Student: The target is a DUF3016 domain-containing protein from a Verrucomicrobiota bacterium.

Target sequence: MKTLSLWRNLLVPLASTIAISAFAGSASSGRVSSNTTAGPNVRIEFTNPKYFTDIRIHDFDEWKSAKIFGNEMMGALIPVVAKNAPGCTLTLQFTDIDLGGRYEPWKPQHSQIRYEHDYLPIRMTFNYTLTDSRGRVISQGTKSLLNALYLGWSSQGYYWENWDYLYYEKETLLKWAQQNVRA

Starting minibinder: MITVTVIARDKNGREITKTYQVDPSDDIDAFIDDVASSLLNEGFHAAIVTYRDESGKKHILRVRFYN

Co-folded model of the target and the binder:
């Protein structure tokens, strides 16, 4: 959701749904933190997916789609943060997402088929904060990532053999994280 | 006639390749949409569609499905 201070204000009844211990209420956690996805060393927030350029996945609404996106990005980021910044937590607050390609609403299956054209790049814009185990801010900033070359021939083999719906979005974010997330 | 090549893969690694002959007077975009819809309904998760138009320009289109 927000920074730690906003998180406190928003989730003061937090414990309500987000089982900090592993269990109890993944469903409750999802409801309280609908615009936040959290793992052991990564937290992903969204300001308002309904206003993002293109976050829709399949025929899900923007919030459900953002949740799917966030779970996938969190999973990809966890090992990078653990390696490059042990003991730290990376928080990303997405302010815009433009998935590669688009749905084409004039077509019969318009909400279920994403058409990937080379003129429709991946874009992601987010605020980031890296905090150490004591809660101190190690780095922070704002980033806008662009990948216009994701349909290039060199990446086609890996994509095809290791199918992952958000592979290129993950690769775009991981390139930034590998180079910029360090303690 | 325009030759359209479609390569599709499902999440289990099954890969198919199909070729189609499409009359240049037909709506090739609508044809590709019909193929993509069929692949979605058959449970594929990705496809690559390639063809050369009448001017010789190569077209490459990918589709992804959340299957």
């Amino acid at each position: 959701m927000k920074t730690l201070s906003l998180w406190r204000n928003l989730l003061v009844p937090l414990a309500s749904t987000i089982a900090i211990s592993a269990f109890a209420g993944s469903a409750s956690s999802g409801r309280v933190s609908s615009n936040t996805t959290a793992g052991p060393n990564v937290r992903i927030e969204f300001t308002n997916p309904k206003y993002f350029t293109d976050i829709r996945i399949h025929d899900f609404d923007e919030w459900k789609s953002a949740k799917i996106f966030g779970n996938e990005m969190m999973g990809a980021l966890i090992p990078v943060v653990a390696k490059n910044a042990p003991g730290c937590t990376l928080t990303l607050q997405f302010t815009d997402i433009d998935l590669g390609g688009r749905y084409e609403p004039w077509k019969p299956q318009h909400s279920q088929i994403r058409y990937e054209h080379d003129y429709l790049p991946i874009r992601m814009t987010f605020n980031y904060t890296l905090t150490d185990s004591r809660g101190r801010v190690i780095s922070q900033g704002t980033k806008s990532l662009l990948n216009a070359l994701y349909l290039g021939w060199s990446s086609q083999g890996y994509y095809w053999e290791n199918w992952d719906y958000l592979y290129y979005e993950k690769e775009t974010l991981l390139k930034w994280a590998q180079q910029n997330v360090r303690a | 006639m325009i030759t359209v090549t479609v390569i599709a893969r499902d999440k289990n690694g099954r890969e198919i390749t199909k070729t189609y002959q499409v009359d240049p007077s037909d709506d090739i975009d609508a044809f590709i949409d019909d193929v993509a819809s069929s692949l979605l309904n058959e449970g594929f998760h990705a496809a690559i569609v390639t063809y050369r138009d009448e001017s010789g320009k190569k077209h490459i289109l990918r589709v992804r499905f959340y299957n």

Tutor: Every structure and binding outcome we discuss is computed rather than measured.

Student: The first step puts glutamine in place of both Asp33 and Ala47. Asp33, in the binder's helix, forms a salt bridge with the target's Lys107 and a hydrogen bond with its Tyr115, while Ala47 grazes its Trp160. Does binding go down?

Tutor: Yes, it is predicted to fall, so the starting design remains our reference. The pose is too uncertain to assign new contacts. Losing the negative charge may matter, but the two substitutions cannot be separated.

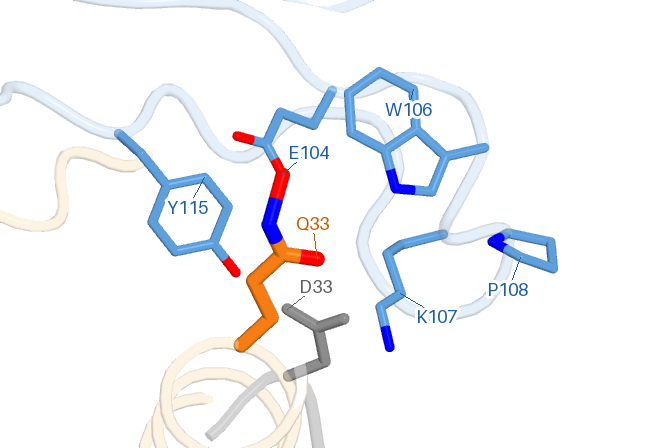
Glutamine in place of Asp33 near the target's Lys107 and Tyr115, with the old side chain gray, the new one orange and target residues blue. Here and below, any dashes link polar atoms that lie close in one sampled model; the text counts only contacts that most of the models share.

Student: Next come arginine in place of Lys11, which has no lasting target contact, and isoleucine in place of Arg64. On the binder's fourth strand, Arg64 makes salt bridges with the target's Glu116 and Glu169 but lies near its positive Arg114. Verdict?

Tutor: Highly beneficial, by prediction, and both substitutions enter the reference. Ile64 keeps a backbone hydrogen bond to Arg114 and packs against Arg114, Glu116 and Tyr165. The binder shifts, and its Tyr66 gains contacts with the target's Tyr103 and Gln112. Arg11 makes no lasting contact, so relieving charge repulsion at 64 is a plausible explanation, though neither change is tested alone.

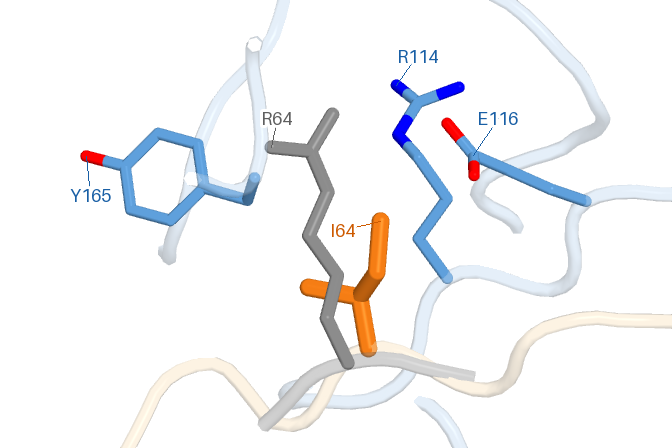
Isoleucine in place of Arg64 beside the target's Arg114, Glu116 and Tyr165, with the old binder overlaid on the new pose.

Student: What happens to affinity with glutamate in place of Ile64, which rests on those three target residues?

Tutor: Predicted affinity falls sharply. Glu64 forms a salt bridge with Arg114 but sits near the negative Glu116. With opposite target charges side by side, a charge of either sign probably meets repulsion here.

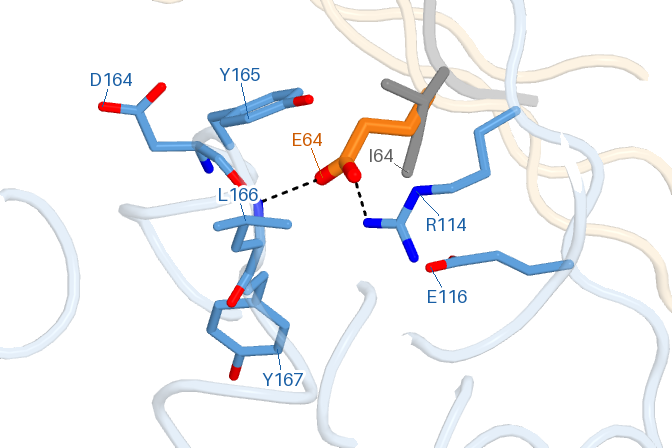
Glutamate in place of Ile64 among the target's Arg114, Glu116 and Tyr165.

Student: I only want substitutions that improve binding. Does tryptophan in place of that same Ile64 qualify?

Tutor: It doesn't; modelled binding drops steeply. Trp64 reaches the target's Trp163 and Asp164 but stops packing on Arg114, as does the binder's Tyr66. The large ring probably fits poorly, so being hydrophobic is not enough.

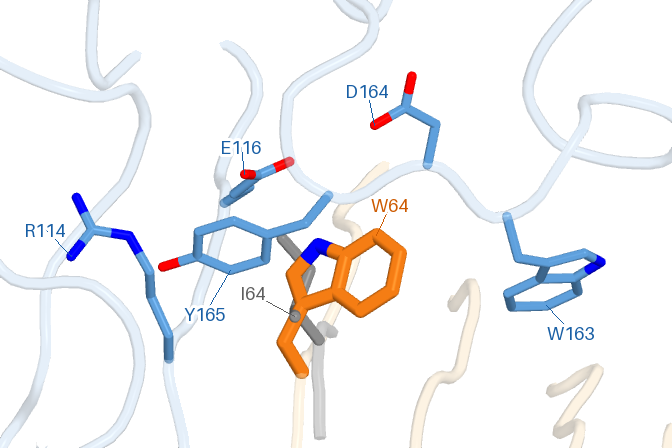
Tryptophan in place of Ile64 near the target's Arg114, Trp163 and Tyr165.

Student: I'm thinking about glutamine in place of Ile64, against the same trio. Worth it?

Tutor: Probably not; a large loss is predicted. The pose moves, and Gln64 keeps the backbone bond but packs only on Tyr165. Since a neutral polar residue also fares badly, isoleucine's compact, nonpolar shape seems to matter as well as its lack of charge.

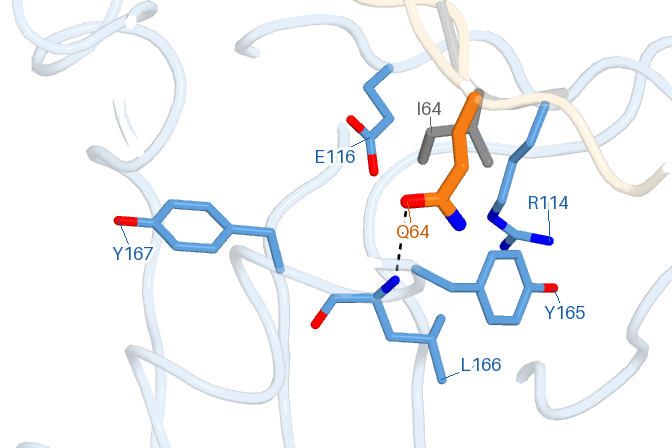
Glutamine in place of Ile64 near the target's Arg114, Glu116 and Tyr165, with the old binder overlaid on the new pose.

Student: Now take tyrosine in place of Ala36 and leucine in place of Ile60. Ala36, in the helix, lies against the target's Tyr115, and Ile60 only brushes its Glu116, His117, Asp118 and Leu151. Does binding weaken?

Tutor: Yes, greatly, according to the prediction. Tyr36 still meets Tyr115, but Leu60 holds no lasting contact, and the binder moves, with Ile64 no longer packing on the target's Arg114. Crowding by tyrosine could be responsible, though leucine may contribute.

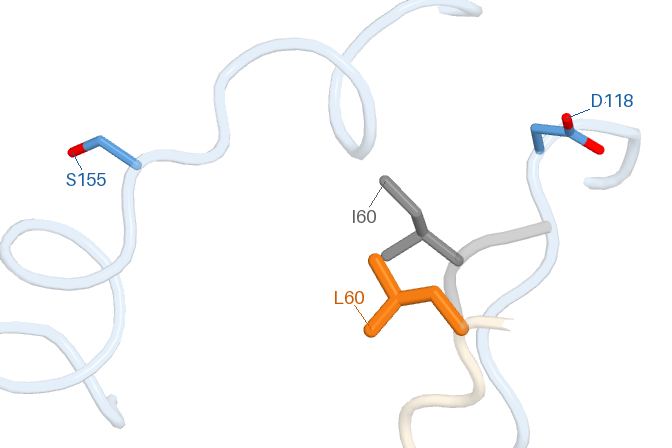
Leucine in place of Ile60, with the target's Asp118 and Ser155.

Student: Your verdict on alanine in place of His59, which just skims the target's Asp118?

Tutor: Neutral in the prediction, so the reference keeps histidine. Ala59 has no persistent target contact, suggesting this side chain contributes little.

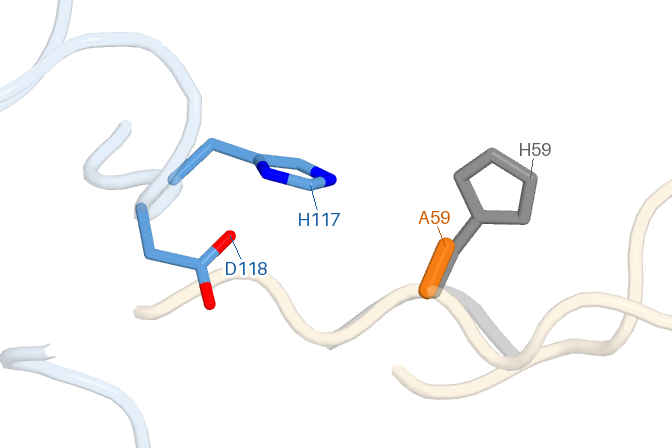
Alanine in place of His59 near the target's His117 and Asp118.

Student: Consider alanine in place of Leu40 with lysine in place of Tyr66. Leu40 packs on the target's Gln112 and Ile113. Tyr66, in the binder's tail, nestles among the target's Ile57, His58, Tyr103, Gln112, Arg114 and Tyr165, hydrogen bonding to Gln112 and Arg114. What happens to affinity?

Tutor: Computed affinity falls a long way. Ala40 scarcely reaches Ile113, and Lys66 touches only the target's His58 and Asp59, forming a salt bridge with the latter. Both positions give up packing, so either could account for the loss.

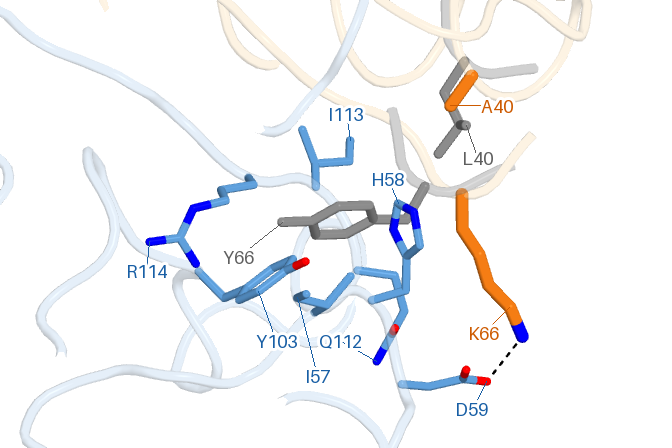
Lysine in place of Tyr66 and alanine in place of Leu40, with the target's His58, Asp59, Gln112 and Ile113.

Student: Arg9, on the binder's first strand, lies against the target's Trp160. Does asparagine in its place qualify as an improvement?

Tutor: It doesn't; binding is expected to be far weaker. Asn9 touches the target's Asn162 instead, and the pose shifts. Arginine's long chain and flat, charged tip suit an aromatic ring, and asparagine probably cannot replace that contact.

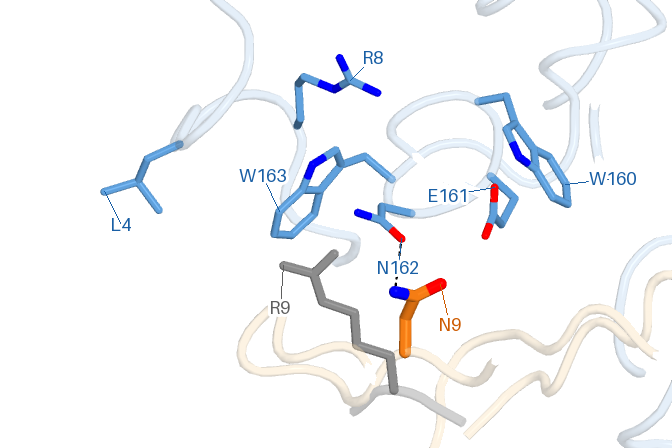
Asparagine in place of Arg9 near the target's Trp160 and Asn162.

Student: In the reference, Asp33 hydrogen bonds to the target's His110 and Tyr115 and packs on His110. Is glutamate in its place worth trying?

Tutor: Probably, yes. A gain is predicted, and this becomes the reference. Glu33 packs on both residues and forms a salt bridge with the target's Arg102. One extra carbon apparently brings the negative charge within reach.

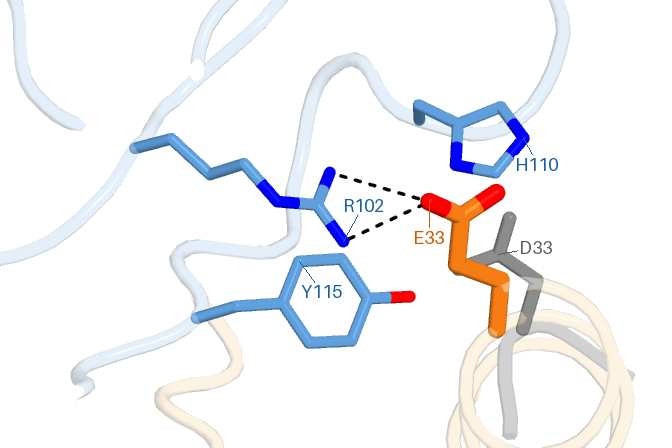
Glutamate in place of Asp33 beside the target's Arg102, His110 and Tyr115.

Student: Tyr66 still sits in its cluster of target residues. With arginine in its place, does binding go down?

Tutor: Yes, the predicted drop is large. The binder shifts, and Arg66 forms a salt bridge with the target's Asp59 but loses Ile57, Tyr103, Arg114 and Tyr165. As the only substitution, it suggests that this charge pair cannot make up for the ring's broad packing.

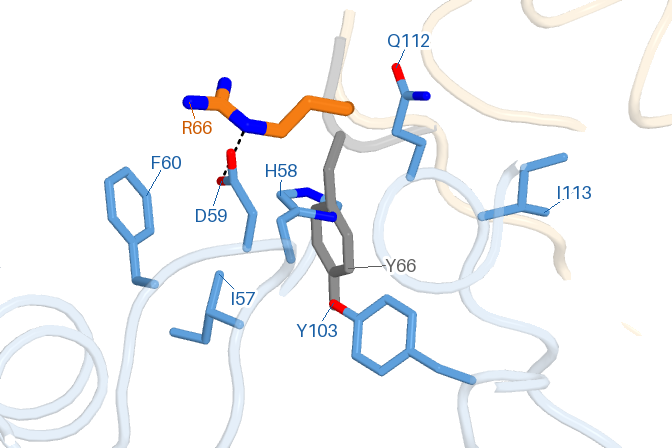
Arginine in place of Tyr66 near the target's His58, Asp59 and Gln112.

Student: And the verdict on tyrosine in place of Arg9 together with leucine in place of Tyr66? The old residues occupy the target's Trp160 and that same cluster, respectively.

Tutor: Strongly detrimental, as modelled. Tyr9 meets the target's Trp163 instead, and the binder's Ile7 and Glu15 also lose interactions with Trp160. Leu66 keeps much of the cluster but misses Ile57 and Arg114. Both sites look less well covered, and their shares of the loss are unknown.

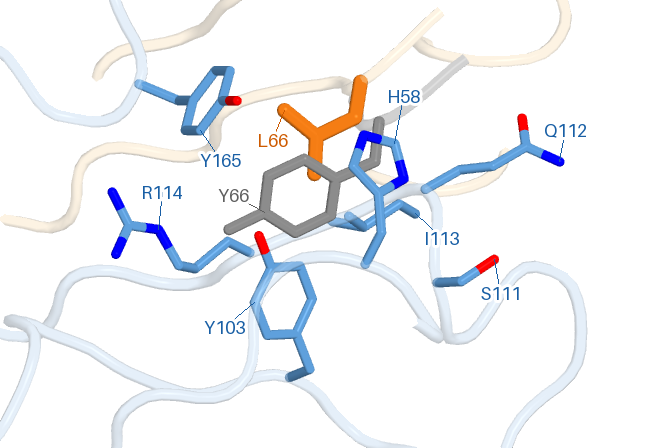
Leucine in place of Tyr66 among the target's His58, Tyr103, Gln112 and Tyr165.

Student: Ile7, on the first strand, also packs on the target's Trp160. What does leucine in its place do to affinity?

Tutor: Predicted affinity holds steady, and Ile7 stays. Leu7 rests on the same ring, so either of these similar hydrophobic side chains seems adequate.

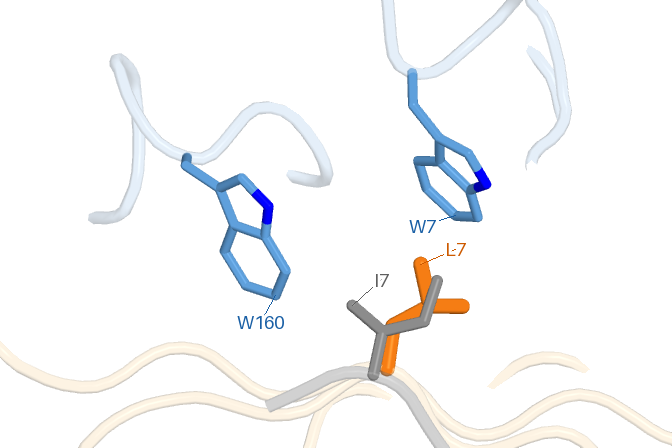
Leucine in place of Ile7 beside the target's Trp160.

Student: Leu61, on the fourth strand, touches the target's His117. Does valine in its place make the cut?

Tutor: It doesn't; computed binding is about level, so Leu61 is kept. Val61 touches both His117 and Tyr115 of the target. The position seems to tolerate a smaller side chain without benefiting from the added contact.

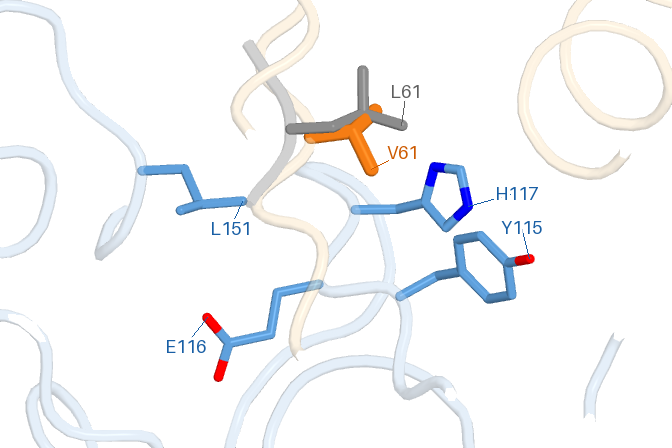
Valine in place of Leu61 near the target's Tyr115 and His117.

Student: Glu33 pairs with the target's Arg102 and packs on its His110 and Tyr115. Would leucine in its place be worthwhile?

Tutor: Probably not; binding is predicted to fall substantially. Leu33 keeps the packing but cannot form the salt bridge, which suggests that glutamate's charge matters along with its length.

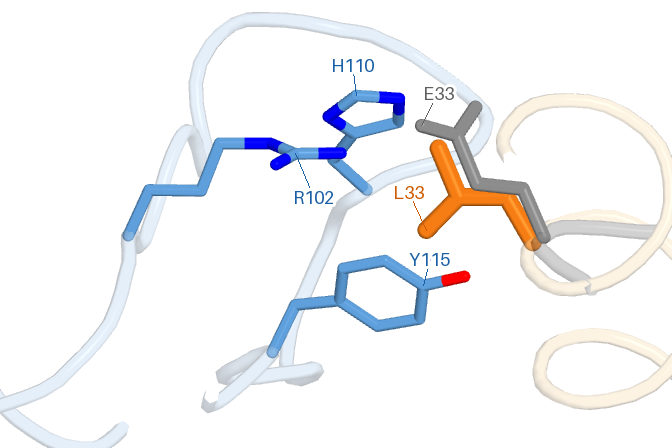
Leucine in place of Glu33 beside the target's Arg102, His110 and Tyr115.

Student: Which design comes out best overall?

Tutor: The one carrying Arg11, Glu33 and Ile64. It is predicted to bind far better than the starting design, with a confidently modelled interface.

Final sequence: MITVTVIARDRNGREITKTYQVDPSDDIDAFIEDVASSLLNEGFHAAIVTYRDESGKKHILRVIFYN

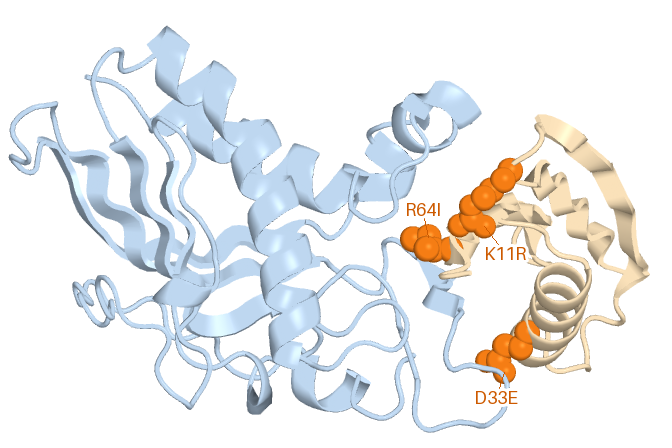
The whole final complex, with the target pale blue, the binder pale orange and the side chains that differ from the start as orange spheres.

Student: So what does this target want from a binder?

Tutor: The predictions favor a strand that pairs with the target's backbone, through binder Arg62 at Glu116 and Ile64 at Arg114. Arg62 adds a salt bridge to Glu116, though it is never varied. Position 64 does best with compact, nonpolar isoleucine, and Tyr66 follows with a ring that spreads across the cluster around the target's His58, Tyr103 and Tyr165.

On the helix, they favor glutamate at 33, long enough to reach the target's Arg102. Ala36 and Leu40, over the target's Tyr115 and Ile113, are sensible to keep, although they change only in paired substitutions. The target's Trp160 is best served by Arg9, with isoleucine or leucine at 7. Binder positions 59 and 61 tolerate the smaller residues tried.

The predictions argue against charged, polar or bulky residues at 64, removing the negative charge at 33, and shortening Arg9. They also argue against trading Tyr66's packing for a salt bridge.